Substitutions in a minibinder against a SecDF P1 head subdomain-containing protein

The target is a SecDF P1 head subdomain-containing protein from Stenotrophomonas: MDVRLSAVDVAGKDAGVPWQDEWLTLRQPPIANSADIADVRAVPDGNGLTVLQIRYRPEAHRRIHDGTAALVGQRIAISVDGRVVTVATVQGPFSESMGLSGLPGKDEARELARHITGK

The starting binder has 68 residues: SDEDEPELRRFSVSAKDENGKEQYMNIPVYLPKGASDKEIYEALRKEAEKKGYKIFAYAEPTYYLPLQ

Computed backbone of the complex, before any changes:
């Protein structure tokens, strides 16, 4: 399982990776990859709905913090095996974790967690 | 279709509470589809501040493509 957190740019049609109505270039190197992930948890949001929390290993926190700090106002993508799972806008640096929401249900959240962790 | 017409839009928000602990929530805001990134962030920030949260990332919800 190849999980990456990457800054993105808009690409020309049929170039890069598709996301909704866009085509995206995932910048290299990624801000984080599978080796940087400590675990993935299903947690409740403020309304009790399921969010996947991706937690990063402490050894990666400085690099992730610095990478996200450089991208305030810009977008990042999480990809799994080269396919974009979500795109978010960064509004402040982070280092410890991030949340994935918008999944259709708990079963889909558990399946995505298994894919990310390689179980 | 009316990109200028306001509608209820929901965003997945990652934020820190007043103790610096990360919190995840959905925030509804009334915004037109054509709202700029700045307008979206300001609307979300105003809602988050009511609870003492400081936003660090947000996304308009979507599905992981293989799960569609």
């Amino acid at each position: 399982m190849d999980v990456r957190l990457s800054a993105v740019d808009v690409a020309g049609k049929d170039a890069g990776v598709p996301w909704q109505d866009e085509w995206l270039t995932l910048r290299q190197p990624p801000i984080a990859n599978s080796a940087d992930i400590a675990d993935v948890r299903a947690v409740p949001d403020g309304n009790g709905l399921t969010v996947l929390q991706i937690r990063y290993r402490p050894e990666a926190h400085r690099r992730i913090h610095d990478g996200t700090a450089a991208l305030v106002g810009q977008r990042i993508a999480i990809s799994v095996d080269g396919r974009v799972v979500t795109v978010a806008t960064v509004q402040g640096p982070f280092s410890e974790s991030m949340g994935l929401s918008g999944l259709p249900g708990k079963d889909e959240a558990r399946e995505l967690a298994r894919h990310i962790t390689g179980k | 279709s009316d990109e200028d017409e306001p509608e209820l839009r929901r965003f997945s928000v990652s934020a820190k509470d007043e103790n610096g602990k990360e919190q995840y929530m959905n925030i509804p805001v009334y915004l037109p589809k054509g709202a700029s990134d700045k307008e979206i962030y300001e609307a979300l920030r105003k809602e988050a501040e009511k609870k003492g949260y400081k936003i660090f990332a947000y996304a308009e919800p979507t599905y992981y493509l293989p799960l569609q």

All structures and outcomes here are computed predictions, untested by experiment.

Candidate 1 is F56R/Y58L, in the binder's third strand. F56 pairs its backbone with target Q91 and G92 and rests against G92 and F94, while Y58 pairs with target T89 and lies across T89 and Q91. The change is computed to be strongly unfavorable. No reliable binding mode emerges, which suggests that one or both rings help hold the strand in place.

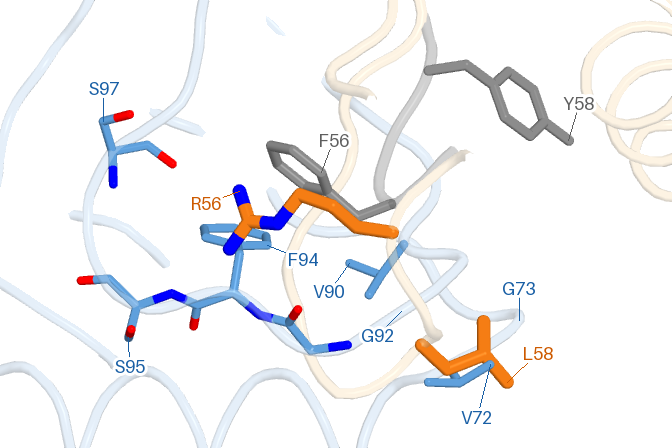
F56R/Y58L overlaid on the parent pose near target G92, P93 and F94, with old side chains gray, new ones orange and target residues blue. In every panel, a dashed line is a polar contact in that particular model; the description keeps to bonds found in a majority of the models.

Candidate 2 is S14N/P61D. Binder S14, in the first strand, grazes target G99, and loop residue P61 grazes target G102. This candidate is expected to be a stronger binder and becomes the parent sequence. N14 contacts target M98 and hydrogen-bonds to the G99 backbone, and D61 bonds to target S101. Binder K16 and E22 gain bonds to the target backbone, although Y24 loses contacts. Either new polar side chain could explain the gain.

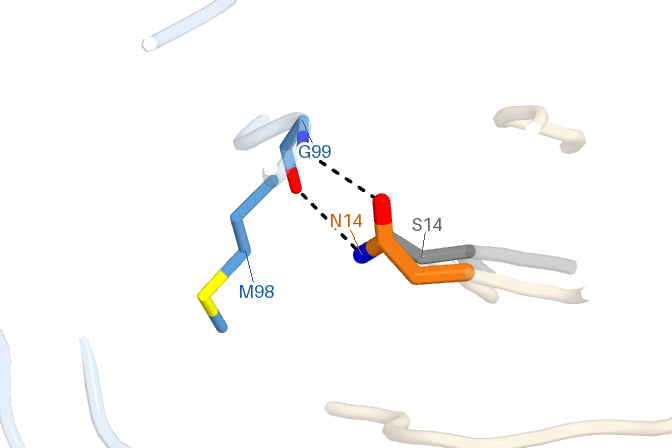
S14N beside target M98 and G99.

Candidate 3, F56W/Y58D, replaces the rings lying against target G92 and F94 and against T89 and Q91. It is expected to be a much weaker binder, and it cannot be placed with confidence. Tryptophan may be too bulky, or aspartate too short and too poor a strand former.

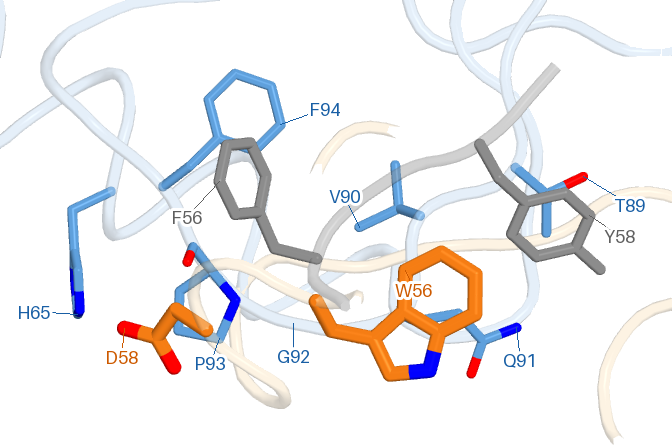
F56W/Y58D overlaid on the parent pose near target T89, Q91 and F94.

Candidate 4 is N14I/A57V. Binder N14 engages target M98 and G99, and third-strand A57 brushes target T89 to Q91 and F94. The pair is computed to be unfavorable. The binder docks differently, with I14 against target Q91 and V57 against target L100. Loss of the amide's hydrogen bond or extra bulk at 57 may disfavor the earlier arrangement.

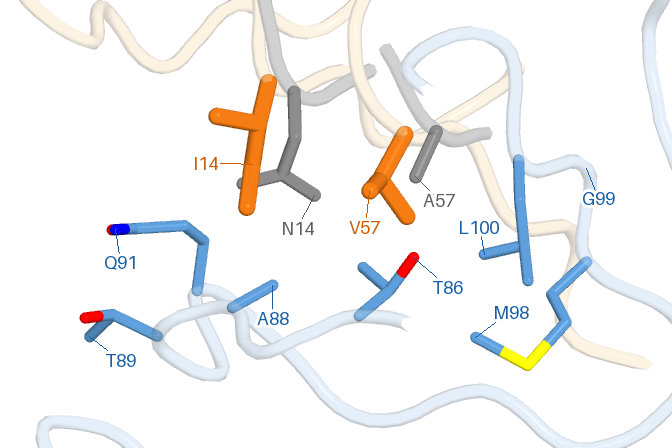
N14I/A57V near target Q91, G99 and L100, with the parent overlaid on the candidate's pose.

Candidate 5, A57K/P66E, changes the same alanine beside target T89 to Q91, plus a binder loop proline with no lasting contact. Binding is expected to be much weaker, and no dependable complex is predicted. A long, charged lysine may not fit beside the paired strands, though the proline's part is unresolved.

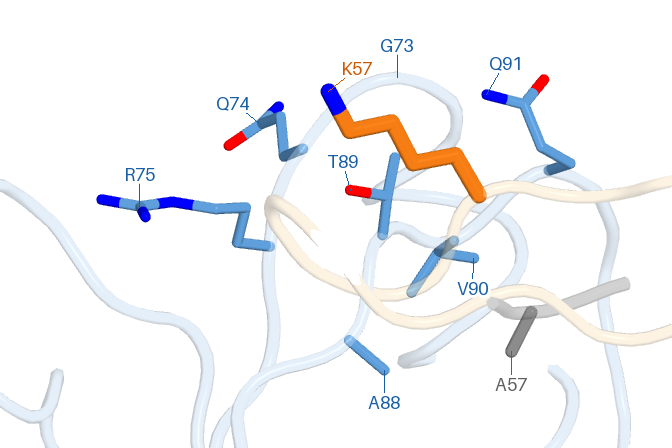
A57K overlaid on the parent pose near target R75 and A88 to Q91.

Candidate 6 is N14S/Y58F, removing the amide at target M98 and G99 and the hydroxyl from the ring over target T89 and Q91. It is computed to be unfavorable. F58 keeps the tyrosine's contacts, while S14 still bonds to target G99 but leaves M98. Binder K16 and E22 lose their recently gained bonds and Y24 regains contacts. This partial reversal of candidate 2 points to a role for asparagine without isolating it.

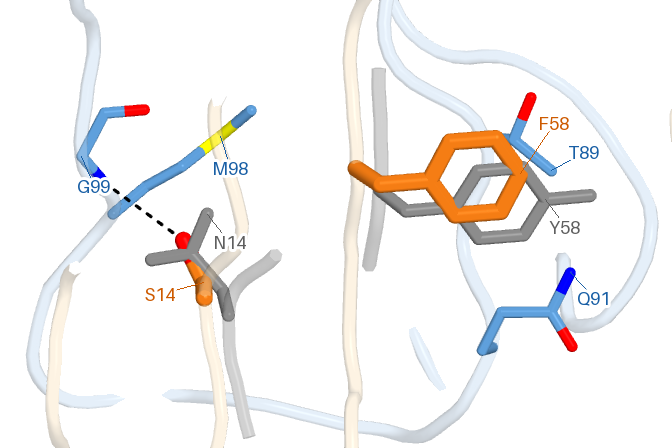
N14S/Y58F with target T89, Q91, M98 and G99.

Candidate 7 is E22K/Y64F. Binder E22, in the second strand, touches target F94 and E96 and bonds to the backbone from S95 to S97, despite sharing E96's negative charge. Loop residue Y64 skims target G102. The result is expected to be a much weaker binder. K22 forms a salt bridge with target E96, but the backbone bonds vanish, the binder shifts, and F64 has no stable contact. Accepting hydrogen bonds, which lysine's side chain cannot do, may matter more here than matching charge.

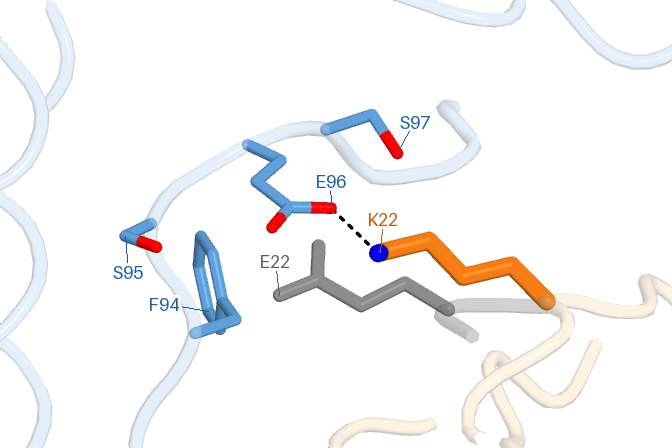
E22K beside target F94 to S97.

Candidate 8, N14D/L65H, alters the asparagine at target M98 and G99 and a binder loop leucine with no regular partner. It is computed to be unfavorable. D14 keeps the asparagine's contacts and H65 stays unengaged, but binder S12 and D61 lose their bonds to target S101. The added charge may unsettle this polar patch.

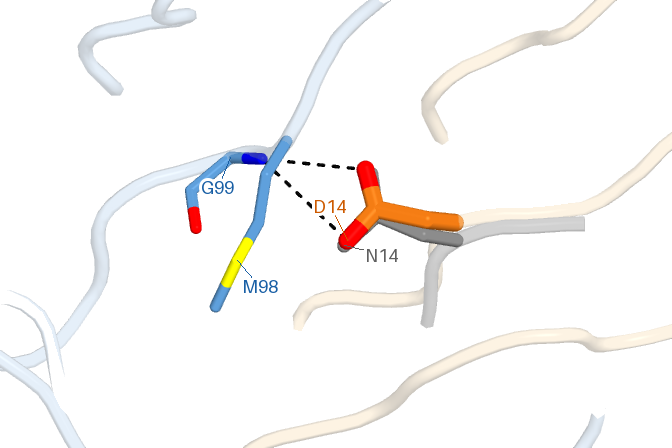
N14D beside target M98 and G99.

Candidate 9 is N14T/E22T, replacing side chains that bond to the target backbone at G99 and at S95 to S97. It is expected to be a much weaker binder, with no trustworthy placement. Short, branched threonine may fail to reproduce those bonds at one or both sites.

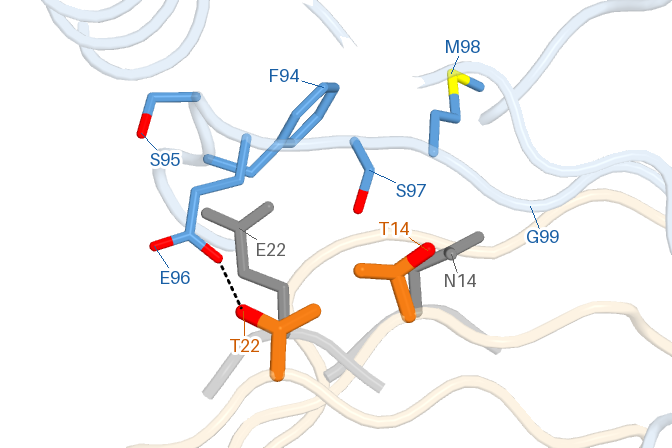
N14T/E22T along target F94 to G99.

Candidate 10 is K16H/L67K. Binder K16, in the first strand, bonds to the backbone of target P93, and loop residue L67 just reaches target R83. The pair is computed to be favorable and joins the parent sequence. H16 and K67 only graze those same partners, so their own contacts do not explain the gain. Binder S12 and N14 add contacts around target G99 and S101, while others lapse, including the bond from D61 to target S101.

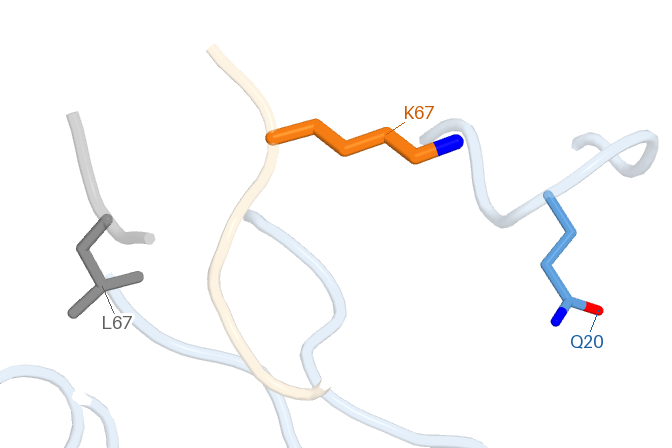
L67K with target Q20, the parent overlaid on the candidate's pose.

Candidate 11, F56Y/Q68Y, changes the ring against target G92 and F94 and the binder's unengaged last residue. It is computed to be about neutral, so the parent sequence stays. Y56 retains the old contacts and adds a bond to the target S97 backbone, while Y68 meets target R83 and H115 and binder P66 leaves H115. The hydroxyl appears tolerated, but the extra contacts bring no clear predicted benefit.

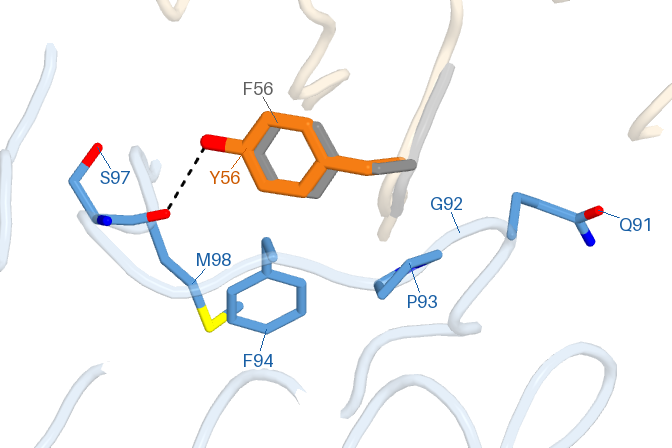
F56Y among target Q91, G92, F94 and S97.

Candidate 12 is Y24F/Y41H. Binder Y24, in the second strand, lies against target V51, Q53, M98 and G99 and hydrogen-bonds to Q53 and S97. Y41, in the helix, leans on target Q91. A weaker binder is expected. H41 keeps that contact and adds a hydrogen bond, but F24 loses its polar bonds and moves toward target L100 and S101 as the binder shifts. The Y24 hydroxyl plausibly helps fix the alignment.

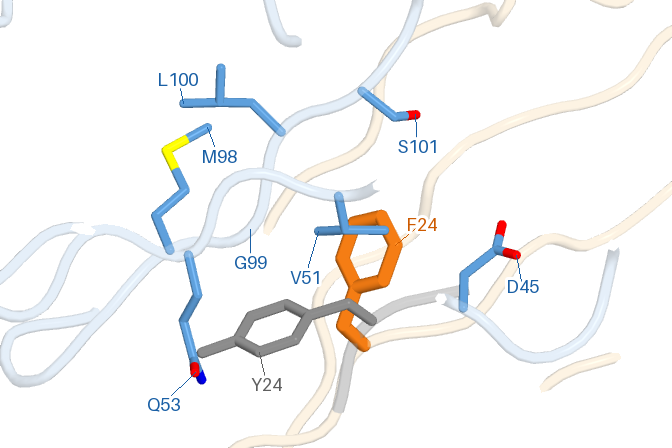
Y24F among target V51, Q53 and M98 to S101.

Candidate 13 is N26Q/A57G. Second-strand N26 lightly touches target D45, S101 and G102, as A57 does target T89 to Q91. The change is computed to be strongly unfavorable and yields no convincing complex. Such light contacts explain little, though flexible glycine could loosen the binder's pairing strand.

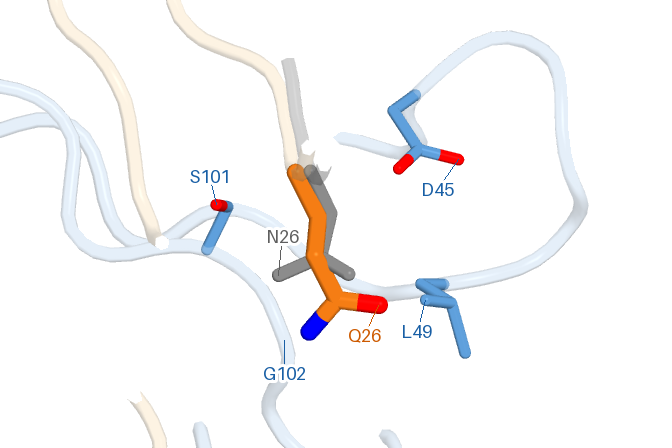
N26Q overlaid on the parent pose near target D45, L49, S101 and G102.

Candidate 14 is F11L/Y58Q. First-strand F11 brushes target S101, and Y58 covers target T89 and Q91. This is expected to be a much weaker binder. Q58 preserves the backbone pairing without the ring's packing, L11 has no lasting contact, and binder S12 loses its bonds to target G99 and S101. Backbone pairing alone may be insufficient at 58, or L11 may disturb its neighbor.

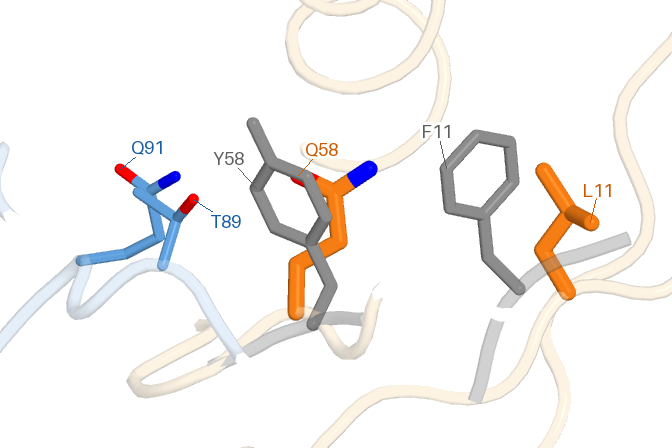
F11L/Y58Q with target T89 and Q91.

Candidate 15 is E7L/E22D. First-strand E7 has no steady partner, while E22 lies against target E96 and S97 and bonds to S97. The pair is computed to be favorable and is carried into the parent sequence. D22 keeps the S97 bonds and remains near target E96 without pressing against it, and L7 stays off the interface. The shorter acid may ease repulsion, or leucine may stabilize the binder's strand.

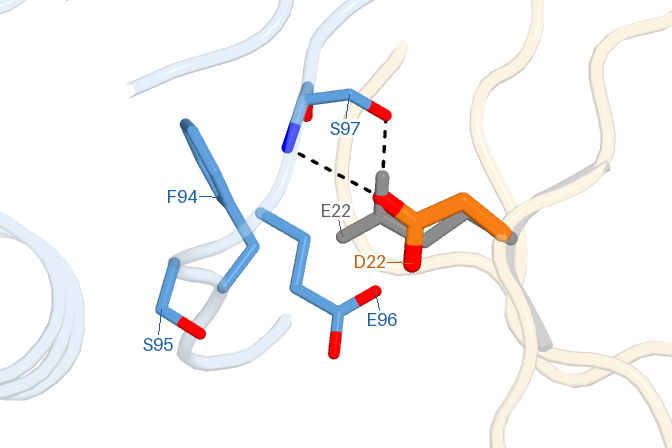
E22D beside target F94 to S97.

Candidate 16, Y41W/F56K, replaces the helix tyrosine on target Q91 and the ring against target G92 and F94. It is expected to be a weaker binder. W41 still meets Q91, and K56 keeps the backbone pairing and F94 contact. However, packing against target G92 is lost, and binder I55 leaves target Q91. A flat ring probably covers the glycine better than a flexible chain does.

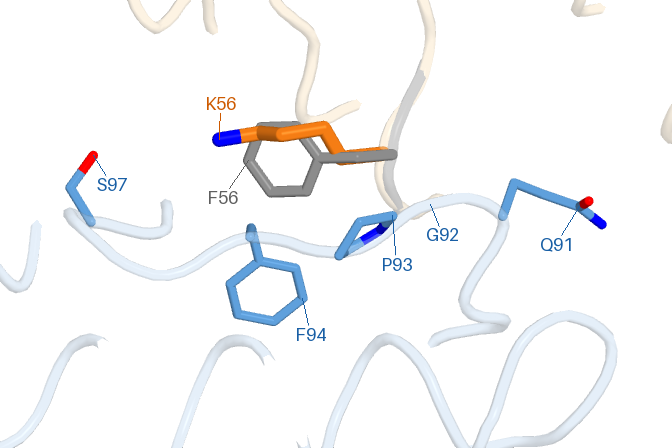
F56K beside target Q91, G92 and F94.

The best design is candidate 15, carrying E7L/S14N/K16H/E22D/P61D/L67K. Its interface is confidently modelled, and it is expected to be a much stronger binder than the start.

Its sequence is: SDEDEPLLRRFSVNAHDENGKDQYMNIPVYLPKGASDKEIYEALRKEAEKKGYKIFAYAEDTYYLPKQ

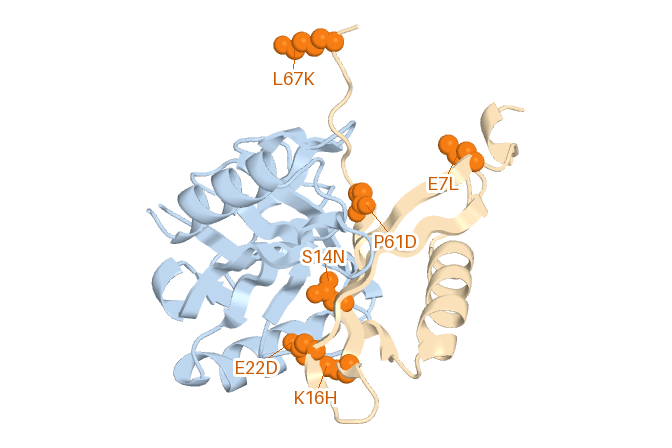
The final complex, with the target pale blue, the binder pale orange and side chains that differ from the start as orange spheres.

The predictions favor a binder strand that pairs with target T89, Q91 and G92 and covers them with rings: phenylalanine or tyrosine at 56 and tyrosine at 58, with alanine between. Binder Y41 and I55 add packing on target Q91, and A59 on target A88.

Along target S97 to S101, they favor hydrogen-bonding side chains. These are binder S12 and N26 at S101, asparagine at 14 for M98 and G99, an acid at 22 for S97, and tyrosine at 24 bridging Q53 and S97. Binder L7, H16, D61 and K67 come with favorable pairs but have no clear role in the final interface.

Because every substitution has a partner, individual preferences remain inferences. With that limit, the predictions argue against positive charge at binder 56, replacing Y58 or A57, removing the Y24 hydroxyl, exchanging N14, and giving up the hydrogen bonds at 22 for a salt bridge to target E96.